# A nanobody against ribonuclease VapC, swap by swap

The target is the ribonuclease VapC from Chitinophagaceae, possibly a single domain of the full protein. The binding site is a largely helical surface that mixes aliphatic side chains with polar and charged ones. Every structure and effect described here is a computed prediction, and none comes from a binding measurement.

Target sequence: MSGSKFLADTNILLYILDANEAVRPFLEDELYVSEISVIELLGLKGITQKQSAIRQALLDTCTIVYLNEAIRSLAISMKQQKVIKVPDAIIAASALQMGLPLLTADKGFKKIQQLPLLLIEP

Starting nanobody: QVQLVESGGGLVQTGDSLRLSCAASGRTSSILLMGWFRQAPGKERELVAAISWSGRFIYYADFAKGRFTISRDNAKNMLYLRMSSLKPEDTAVYYCAAVVFSEDGGGLTDFKYWGQGTQVTVSS

Backbone model:
Amino acid sequence: MSGSKFLADTNILLYILDANEAVRPFLEDELYVSEISVIELLGLKGITQKQSAIRQALLDTCTIVYLNEAIRSLAISMKQQKVIKVPDAIIAASALQMGLPLLTADKGFKKIQQLPLLLIEP
Amino acid sequence: QVQLVESGGGLVQTGDSLRLSCAASGRTSSILLMGWFRQAPGKERELVAAISWSGRFIYYADFAKGRFTISRDNAKNMLYLRMSSLKPEDTAVYYCAAVVFSEDGGGLTDFKYWGQGTQVTVSS
């Protein structure tokens, strides 16, 4: 039985790694992540082979959303209209392009019009 | 809880092949990642190979690449390590280990469940 589908930002993945109670309701849902989050999660300076294997196994349970022309165009439009950093713009644009709510603890995403948010309080 | 039991170790000669098995039992549906570690006397345990539950992610240490193959049979809850072209430096106790969801207070930051190990000895 598949649950709901969400696009999660990088901090949601970190909360899952830390067994944070706020993410527990979503552990059986289908999680999508931007390739930005793959880079952030695996790009840890000094990451050990064991840490990398665990993080890659977590990402293996997710669907990775890659940057494409449609996502890029949405992210460009967001940066033209809002004060937003490039990684956040790509994450928000990925959620919009996929038609998925963004699962996040960052209230800053509220400023993105038409982006369904599922806010958690860790 | 997850219990892990290794088998298949033994004494072999340089160049031989050997297949290690690990039987997993208990709450095996919570397993995220399984791996094989080895520990030679006086050395720290080192990761040999790891495989995700889906089988899509596989890791091999440099010394294992091209010689060892990790695989899983999810229906039987078995993890395997086929070792070929064995060398005396492969002599070690080999451990099966797992990372599971919903670990007691620990999260997914390390392998928390371990077997008791199986000895592999490779003679010259």
């Amino acid at each position: 039985m598949s649950g709901s589908k969400f696009l999660a930002d990088t901090n949601i993945l970190l909360y899952i790694l830390d067994a944070n109670e706020a993410v527990r309701p979503f552990l059986e849902d289908e999680l999508y992540v931007s390739e930005i989050s793959v880079i952030e999660l695996l790009g840890l300076k000094g990451i050990t082979q064991k840490q990398s294997a665990i993080r890659q196994a977590l990402l293996d349970t997710c669907t990775i959303v890659y940057l494409n022309e449609a996502i890029r165009s949405l992210a460009i439009s967001m940066k033209q209209q809002k004060v937003i950093k490039v990684p956040d713009a790509i994450i928000a644009a990925s959620a919009l392009q996929m038609g998925l709510p963004l699962l996040t603890a960052d209230k800053g995403f509220k400023k993105i019009q038409q982006l369904p948010l599922l806010l958690i309080e860790p | 809880q997850v219990q892990l039991v290794e088998s298949g170790g033994g004494l072999v000669q340089t160049g031989d092949s050997l297949r290690l098995s690990c039987a997993a039992s208990g709450r095996t549906s919570s397993i995220l990642l399984m791996g094989w570690f080895r520990q030679a006397p006086g050395k720290e345990r080192e990761l040999v190979a790891a495989i995700s539950w889906s089988g899509r992610f596989i890791y091999y240490a440099d010394f294992a690449k091209g010689r060892f193959t990790i695989s899983r049979d999810n229906a039987k809850n078995m993890l395997y390590l086929r070792m070929s072209s064995l060398k005396p430096e492969d002599t070690a106790v080999y451990y099966c280990a797992a990372v599971v969801f919903s670990e007691d207070g620990g999260g997914l930051t390390d392998f928390k469940y371990w077997g008791q190990g199986t000895q592999v000895t490779v003679s010259s």

Numbering is sequential along each chain and follows no antibody scheme. All swaps are in the nanobody. Each variant is built on and compared with the reference, the best design so far, which at first is the starting nanobody.

## 1. Leu32Thr + Leu33Met + Phe57Ala

With Leu32Thr + Leu33Met + Phe57Ala, the modelled interface deteriorates sharply, and the nanobody can no longer be placed reliably. In the reference, the CDR1 leucines cover target Ala53, Ile54, Ala57 and Leu58, while Phe57 in CDR2 lies against target Ala53 and Gln56. Disturbing so much cover on one helix is a plausible cause, though no single swap can be blamed.

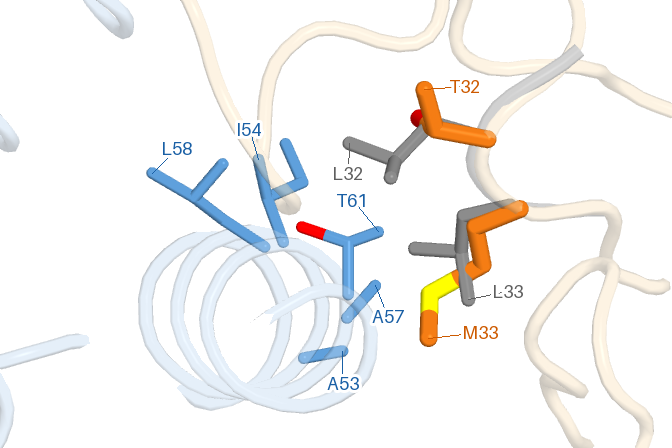
Leu32Thr and Leu33Met overlaid on the reference pose near target Ile54, Ala57 and Leu58, with old side chains gray, new ones orange and target residues blue. Here and below, any dashes link polar atoms that lie close in one sampled model; the text counts only contacts that most of the models share.

## 2. Ser52Glu

Predicted affinity falls steeply with Ser52Glu, and no dependable binding mode emerges. Ser52 in CDR2 sits against target Ala57 and hydrogen-bonds to target Asp60. Glutamate would bring a longer, negative side chain up to that carboxylate, so crowding and repulsion are both likely.

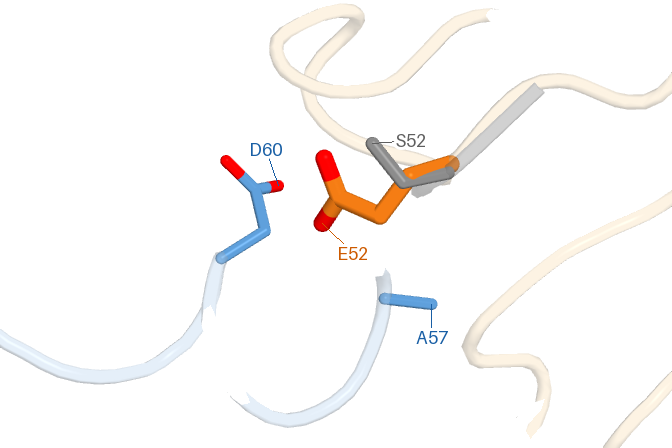
Ser52Glu overlaid on the reference pose beside target Ala57 and Asp60.

## 3. Ser52His + Phe111Tyr

Ser52His + Phe111Tyr makes the modelled interface deteriorate severely, again leaving the pose uncertain. Histidine can hydrogen-bond, but its ring may not fit where serine meets target Asp60. Both replacements for Ser52 are bulkier, which suggests a size limit. However, the hydroxyl added to Phe111, a CDR3 residue resting on target Lys50, could also contribute.

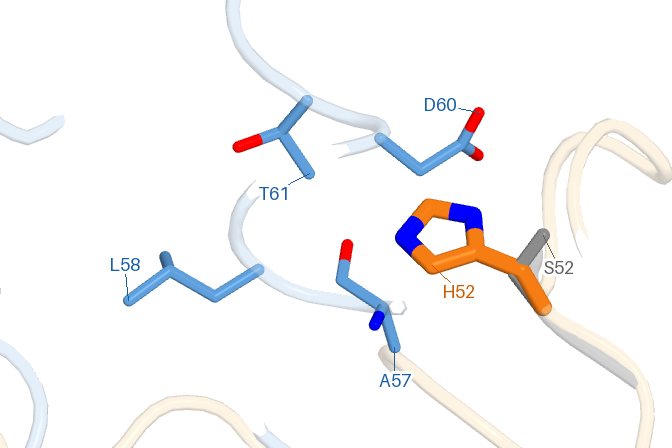
Ser52His overlaid on the reference pose near target Ala57, Leu58, Asp60 and Thr61.

## 4. Phe101Leu + Glu103Trp

Predicted affinity rises with Phe101Leu + Glu103Trp, and this variant becomes the reference. In CDR3, Phe101 only grazes target Ile16, and Glu103 has no stable partner. Now Leu101 meets target Leu27, while Trp103 spreads across target Ala19, Asn20, Glu21, Arg24 and Leu27 and hydrogen-bonds to the Ala19 backbone.

An indole suits such a mixed patch, offering a broad nonpolar face and an NH donor. The added surface probably outweighs the lost packing of nanobody Asp110 against target Lys50, though the swaps are not tested separately.

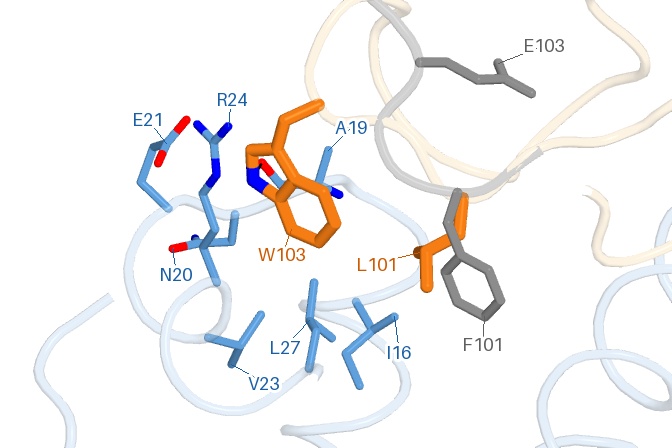
Phe101Leu and Glu103Trp near target Ala19, Glu21, Arg24 and Leu27, with the old nanobody overlaid on the new pose.

## 5. Leu32Ala + Tyr59Ser

The modelled interface deteriorates with Leu32Ala + Tyr59Ser. Where Leu32 covers target Ala57 and Leu58, alanine just brushes Ala57. In CDR2, Ser59 keeps the tyrosine's hydrogen bond to target Gln49 but not its packing. Nanobody Leu47 and Tyr60 pick up contacts with Gln49, and Leu108 with target Leu58, yet these apparently cannot replace the surface buried by the larger side chains.

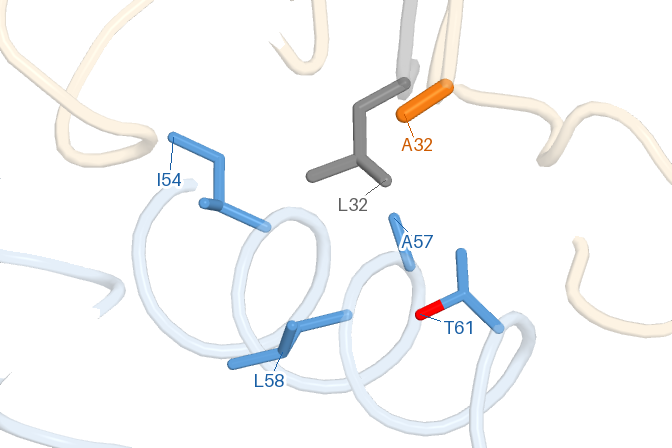
Leu32Ala beside target Ile54, Ala57, Leu58 and Thr61.

## 6. Leu108Ile + Thr109Leu

Leu108Ile + Thr109Leu leaves predicted affinity essentially unchanged, so the reference stays. In CDR3, Ile108 reproduces the leucine's packing and main-chain hydrogen bond with target Leu17, as one might expect of an isomer. Leu109 makes fuller contact with Leu17 than threonine does, but brings no net benefit in this pairing.

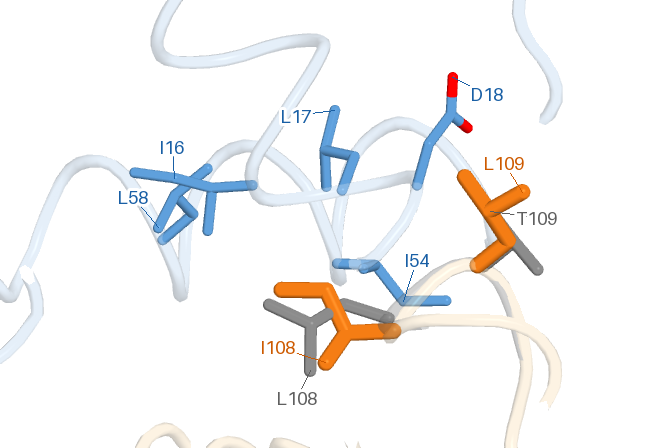
Leu108Ile and Thr109Leu near target Leu17, Asp18, Ile54 and Leu58.

## 7. Val99Ile + Trp103Leu + Gly107Met

A large fall in predicted affinity follows Val99Ile + Trp103Leu + Gly107Met, all in CDR3. Ile99 still meets target Ile54, and Met107 reaches target Asp18. Leu103 covers much of the tryptophan's patch but cannot hydrogen-bond to the Ala19 backbone.

Elsewhere, nanobody Leu33 loses target Ala53, Ile54 and Ala57, while nanobody Arg27 and Asp104 form salt bridges with target Glu28 and Arg24, respectively. The nanobody seems to have shifted, and exposed ion pairs may be poor compensation. Which swap drives this is unresolved.

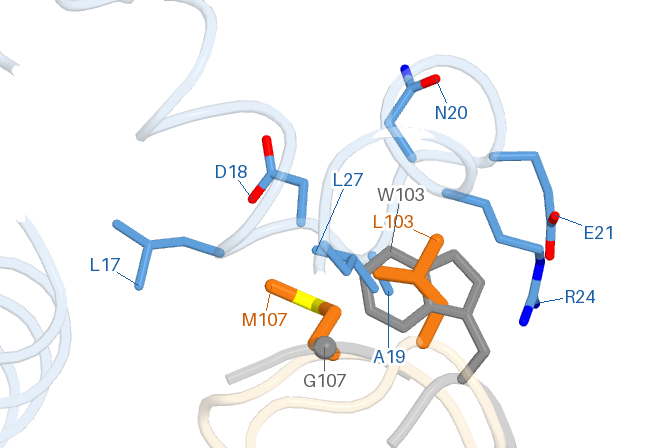
Trp103Leu and Gly107Met near target Asp18, Ala19, Glu21, Arg24 and Leu27.

## 8. Ser54Arg + Tyr59Val + Gly107Arg

For Ser54Arg + Tyr59Val + Gly107Arg, the modelled interface deteriorates. Arg54 in CDR2 lies against target Asp60 and Thr61 without the serine's hydrogen bond to Asp60, and Val59 hardly reaches target Gln49, which the tyrosine both covers and hydrogen-bonds.

Arg107 gains a salt bridge to target Asp18, nanobody Leu47 meets Gln49, and the backbone of nanobody Arg56 bonds to Asp60. These gains seem insufficient to offset the losses at positions 54 and 59.

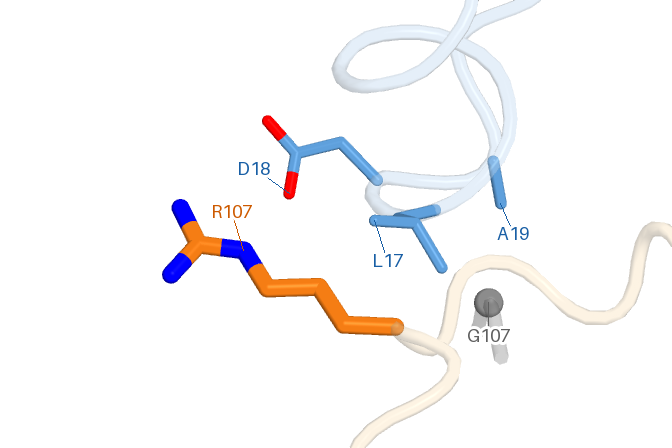
Gly107Arg beside target Leu17, Asp18 and Ala19.

## 9. Leu108Asn

The modelled interface improves with Leu108Asn alone, making this the new reference. Asn108 retains the packing and main-chain hydrogen bond with target Leu17 and adds a hydrogen bond to the backbone of target Ile16. Neighbouring Thr109 also settles against Leu17. The target offers backbone polar groups here, which an amide can satisfy and leucine or isoleucine cannot; that probably explains the gain.

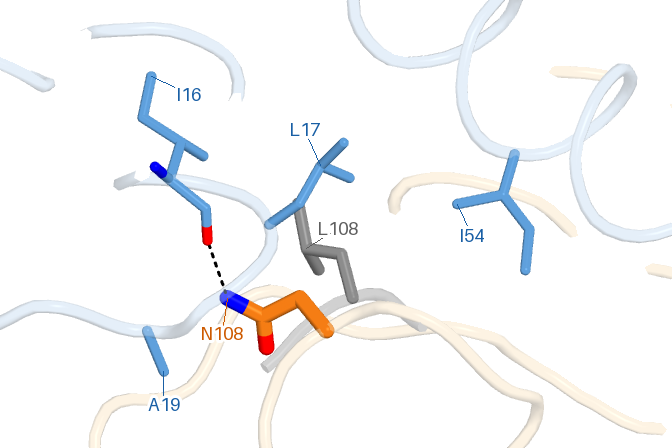
Leu108Asn near target Ile16, Leu17, Ala19 and Ile54.

## 10. Leu32Tyr + Leu33Ala + Thr109Leu

With Leu32Tyr + Leu33Ala + Thr109Leu, predicted affinity rises, and all three swaps pass into the reference. Tyr32 keeps target Ala57 and Leu58 and extends to Thr61. Ala33 gives up most of the leucine's hold on that helix, but Leu109 now spans target Leu17 and Ile54 and forms a main-chain hydrogen bond with Leu17.

In CDR2, Ser54 gains a backbone hydrogen bond to target Asp60, Phe57 trades target Ala53 for Asp60, and Ser52 loses target Ala57. Framework Leu47 meets target Gln49, while Asn108 loses its bond to Ile16. Thr109Leu belonged to a neutral pair in variant 6, so its value may depend on context, perhaps on the room Ala33 leaves over Ile54.

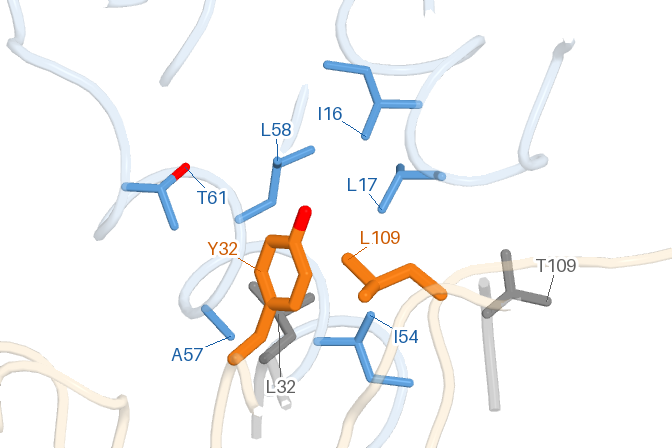
Leu32Tyr and Thr109Leu near target Leu17, Ile54, Ala57, Leu58 and Thr61.

## 11. Arg56Lys

Predicted affinity holds about steady with Arg56Lys, and the reference is kept. Arg56 in CDR2 forms a salt bridge with target Asp60 and a hydrogen bond to its backbone, whereas lysine simply rests against it. Those bonds thus appear dispensable, at least while a long, positive side chain remains.

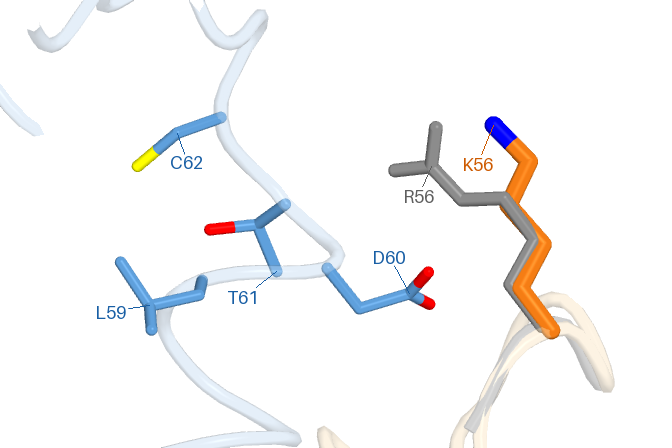
Arg56Lys near target Leu59, Asp60, Thr61 and Cys62.

## 12. Phe57Ile

Phe57Ile neither improves the modelled interface nor appreciably harms it, and is not carried forward. The phenyl ring lies against target Gln56 and Asp60, but isoleucine finds no lasting contact. Instead, nanobody Ile58 takes up target Ala53, Gln56 and Ala57, apparently compensating. It may also offset the loss of the Leu47 contact with target Gln49 and of backbone-mediated bonds linking Ser54 and Arg56 to target Asp60.

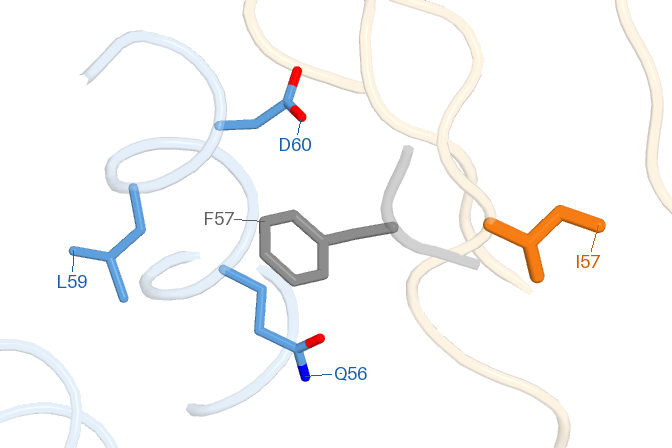
Phe57Ile beside target Gln56, Leu59 and Asp60.

## 13. Ser54Thr + Phe111Ile

Ser54Thr + Phe111Ile sends predicted affinity far down, with no trustworthy docked arrangement. In the reference, Ser54 bonds to target Asp60 through both side chain and backbone, and Phe111 covers target Lys50 and Ile54. Both replacements branch at the beta carbon. Threonine's methyl may crowd the hydrogen bonds, or isoleucine may fail to fill the ring's space; the pair cannot distinguish these possibilities.

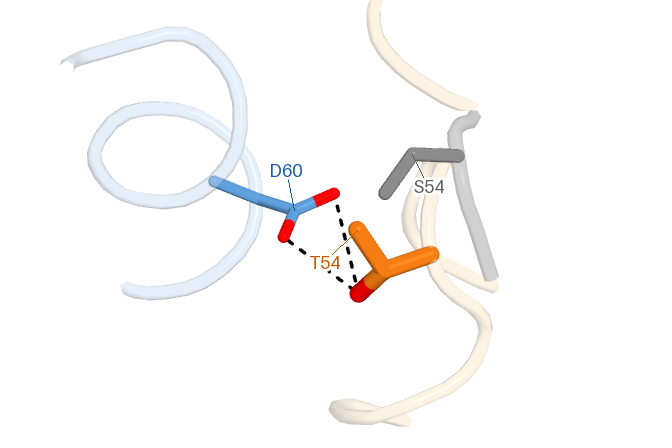
Ser54Thr beside target Asp60.

## 14. Arg56Glu + Val99Pro

The modelled interface deteriorates drastically with Arg56Glu + Val99Pro, and the nanobody's position becomes uncertain. Unlike the tolerated lysine, Glu56 reverses the charge facing target Asp60. Proline replaces a valine that contacts target Ile54, removing a backbone NH and possibly distorting the base of CDR3. Either could be responsible.

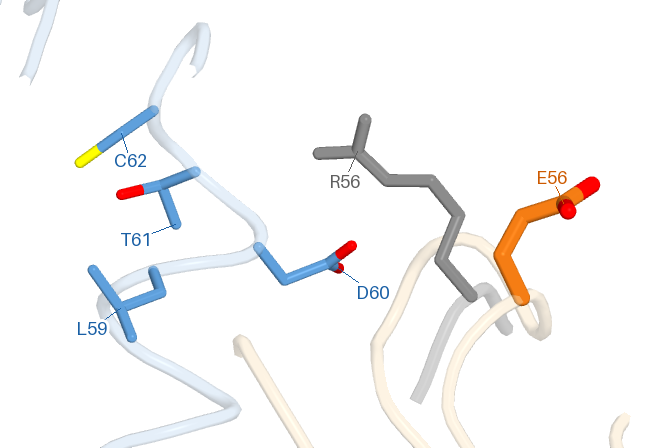
Arg56Glu overlaid on the reference pose near target Leu59, Asp60 and Thr61.

## 15. Leu101Val + Gly107Phe + Asn108Ile

Under Leu101Val + Gly107Phe + Asn108Ile, predicted affinity falls heavily and no convincing complex is obtained. Leu101 reaches target Ile16 and Ala19 in the reference, and valine may be too short to do so. Gly107 and Asn108 only skim the target around Asp18 and Ala19, so their contacts explain little. A phenyl ring may crowd the loop, or the loop may need glycine's flexibility. Ile108 was tolerated in variant 6, though in a different background.

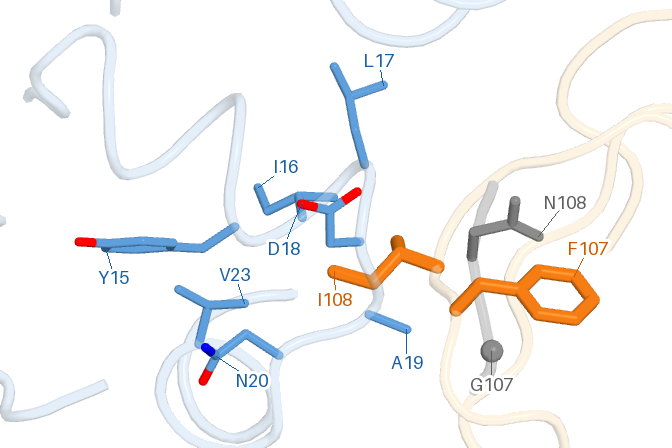
Gly107Phe and Asn108Ile overlaid on the reference pose near target Ile16, Leu17, Asp18 and Ala19.

## The best design and what VapC favors

The best design is variant 10, which carries Leu32Tyr + Leu33Ala + Phe101Leu + Glu103Trp + Leu108Asn + Thr109Leu. Its complex is modelled with confidence, and its predicted affinity is far above that of the starting nanobody.

Final nanobody: QVQLVESGGGLVQTGDSLRLSCAASGRTSSIYAMGWFRQAPGKERELVAAISWSGRFIYYADFAKGRFTISRDNAKNMLYLRMSSLKPEDTAVYYCAAVVLSWDGGGNLDFKYWGQGTQVTVSS

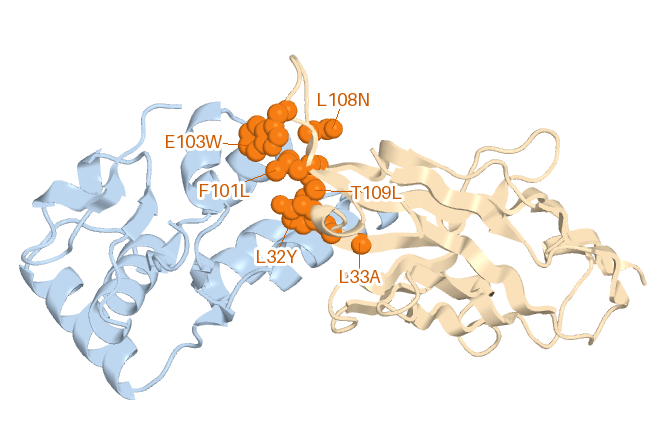
The whole final complex, with the target pale blue, the nanobody pale orange and side chains that differ from the start as orange spheres.

The predictions favor small hydroxyl side chains beside target Asp60, supplied by nanobody Ser52 and Ser54, with arginine or lysine at 56. Along the same target helix they favor broad cover: Tyr32, paired with a small Ala33, over Ala57, Leu58 and Thr61; Val99 and Phe111 over Ile54; and Tyr59 and Leu47 against Gln49. Target Lys50 takes aromatic packing from Phe37 and Phe111 and a salt bridge from Asp110. Position 57 tolerates either phenylalanine or isoleucine.

On the other side of the site, the models favor Trp103 across target Ala19, Glu21, Arg24 and Leu27, Leu101 against Ile16 and Ala19, and Leu109 bridging Leu17 and Ile54. Asparagine is preferred to leucine at 108, although its extra hydrogen bond does not persist in the final model.

The clearest thing to avoid is glutamate at 52, next to target Asp60. More tentatively, since the evidence comes from combined swaps, the predictions disfavor bulk at 52 or 54, an acid at 56, smaller side chains at 32, 59 or 103, and replacing Val99, Gly107 or Phe111.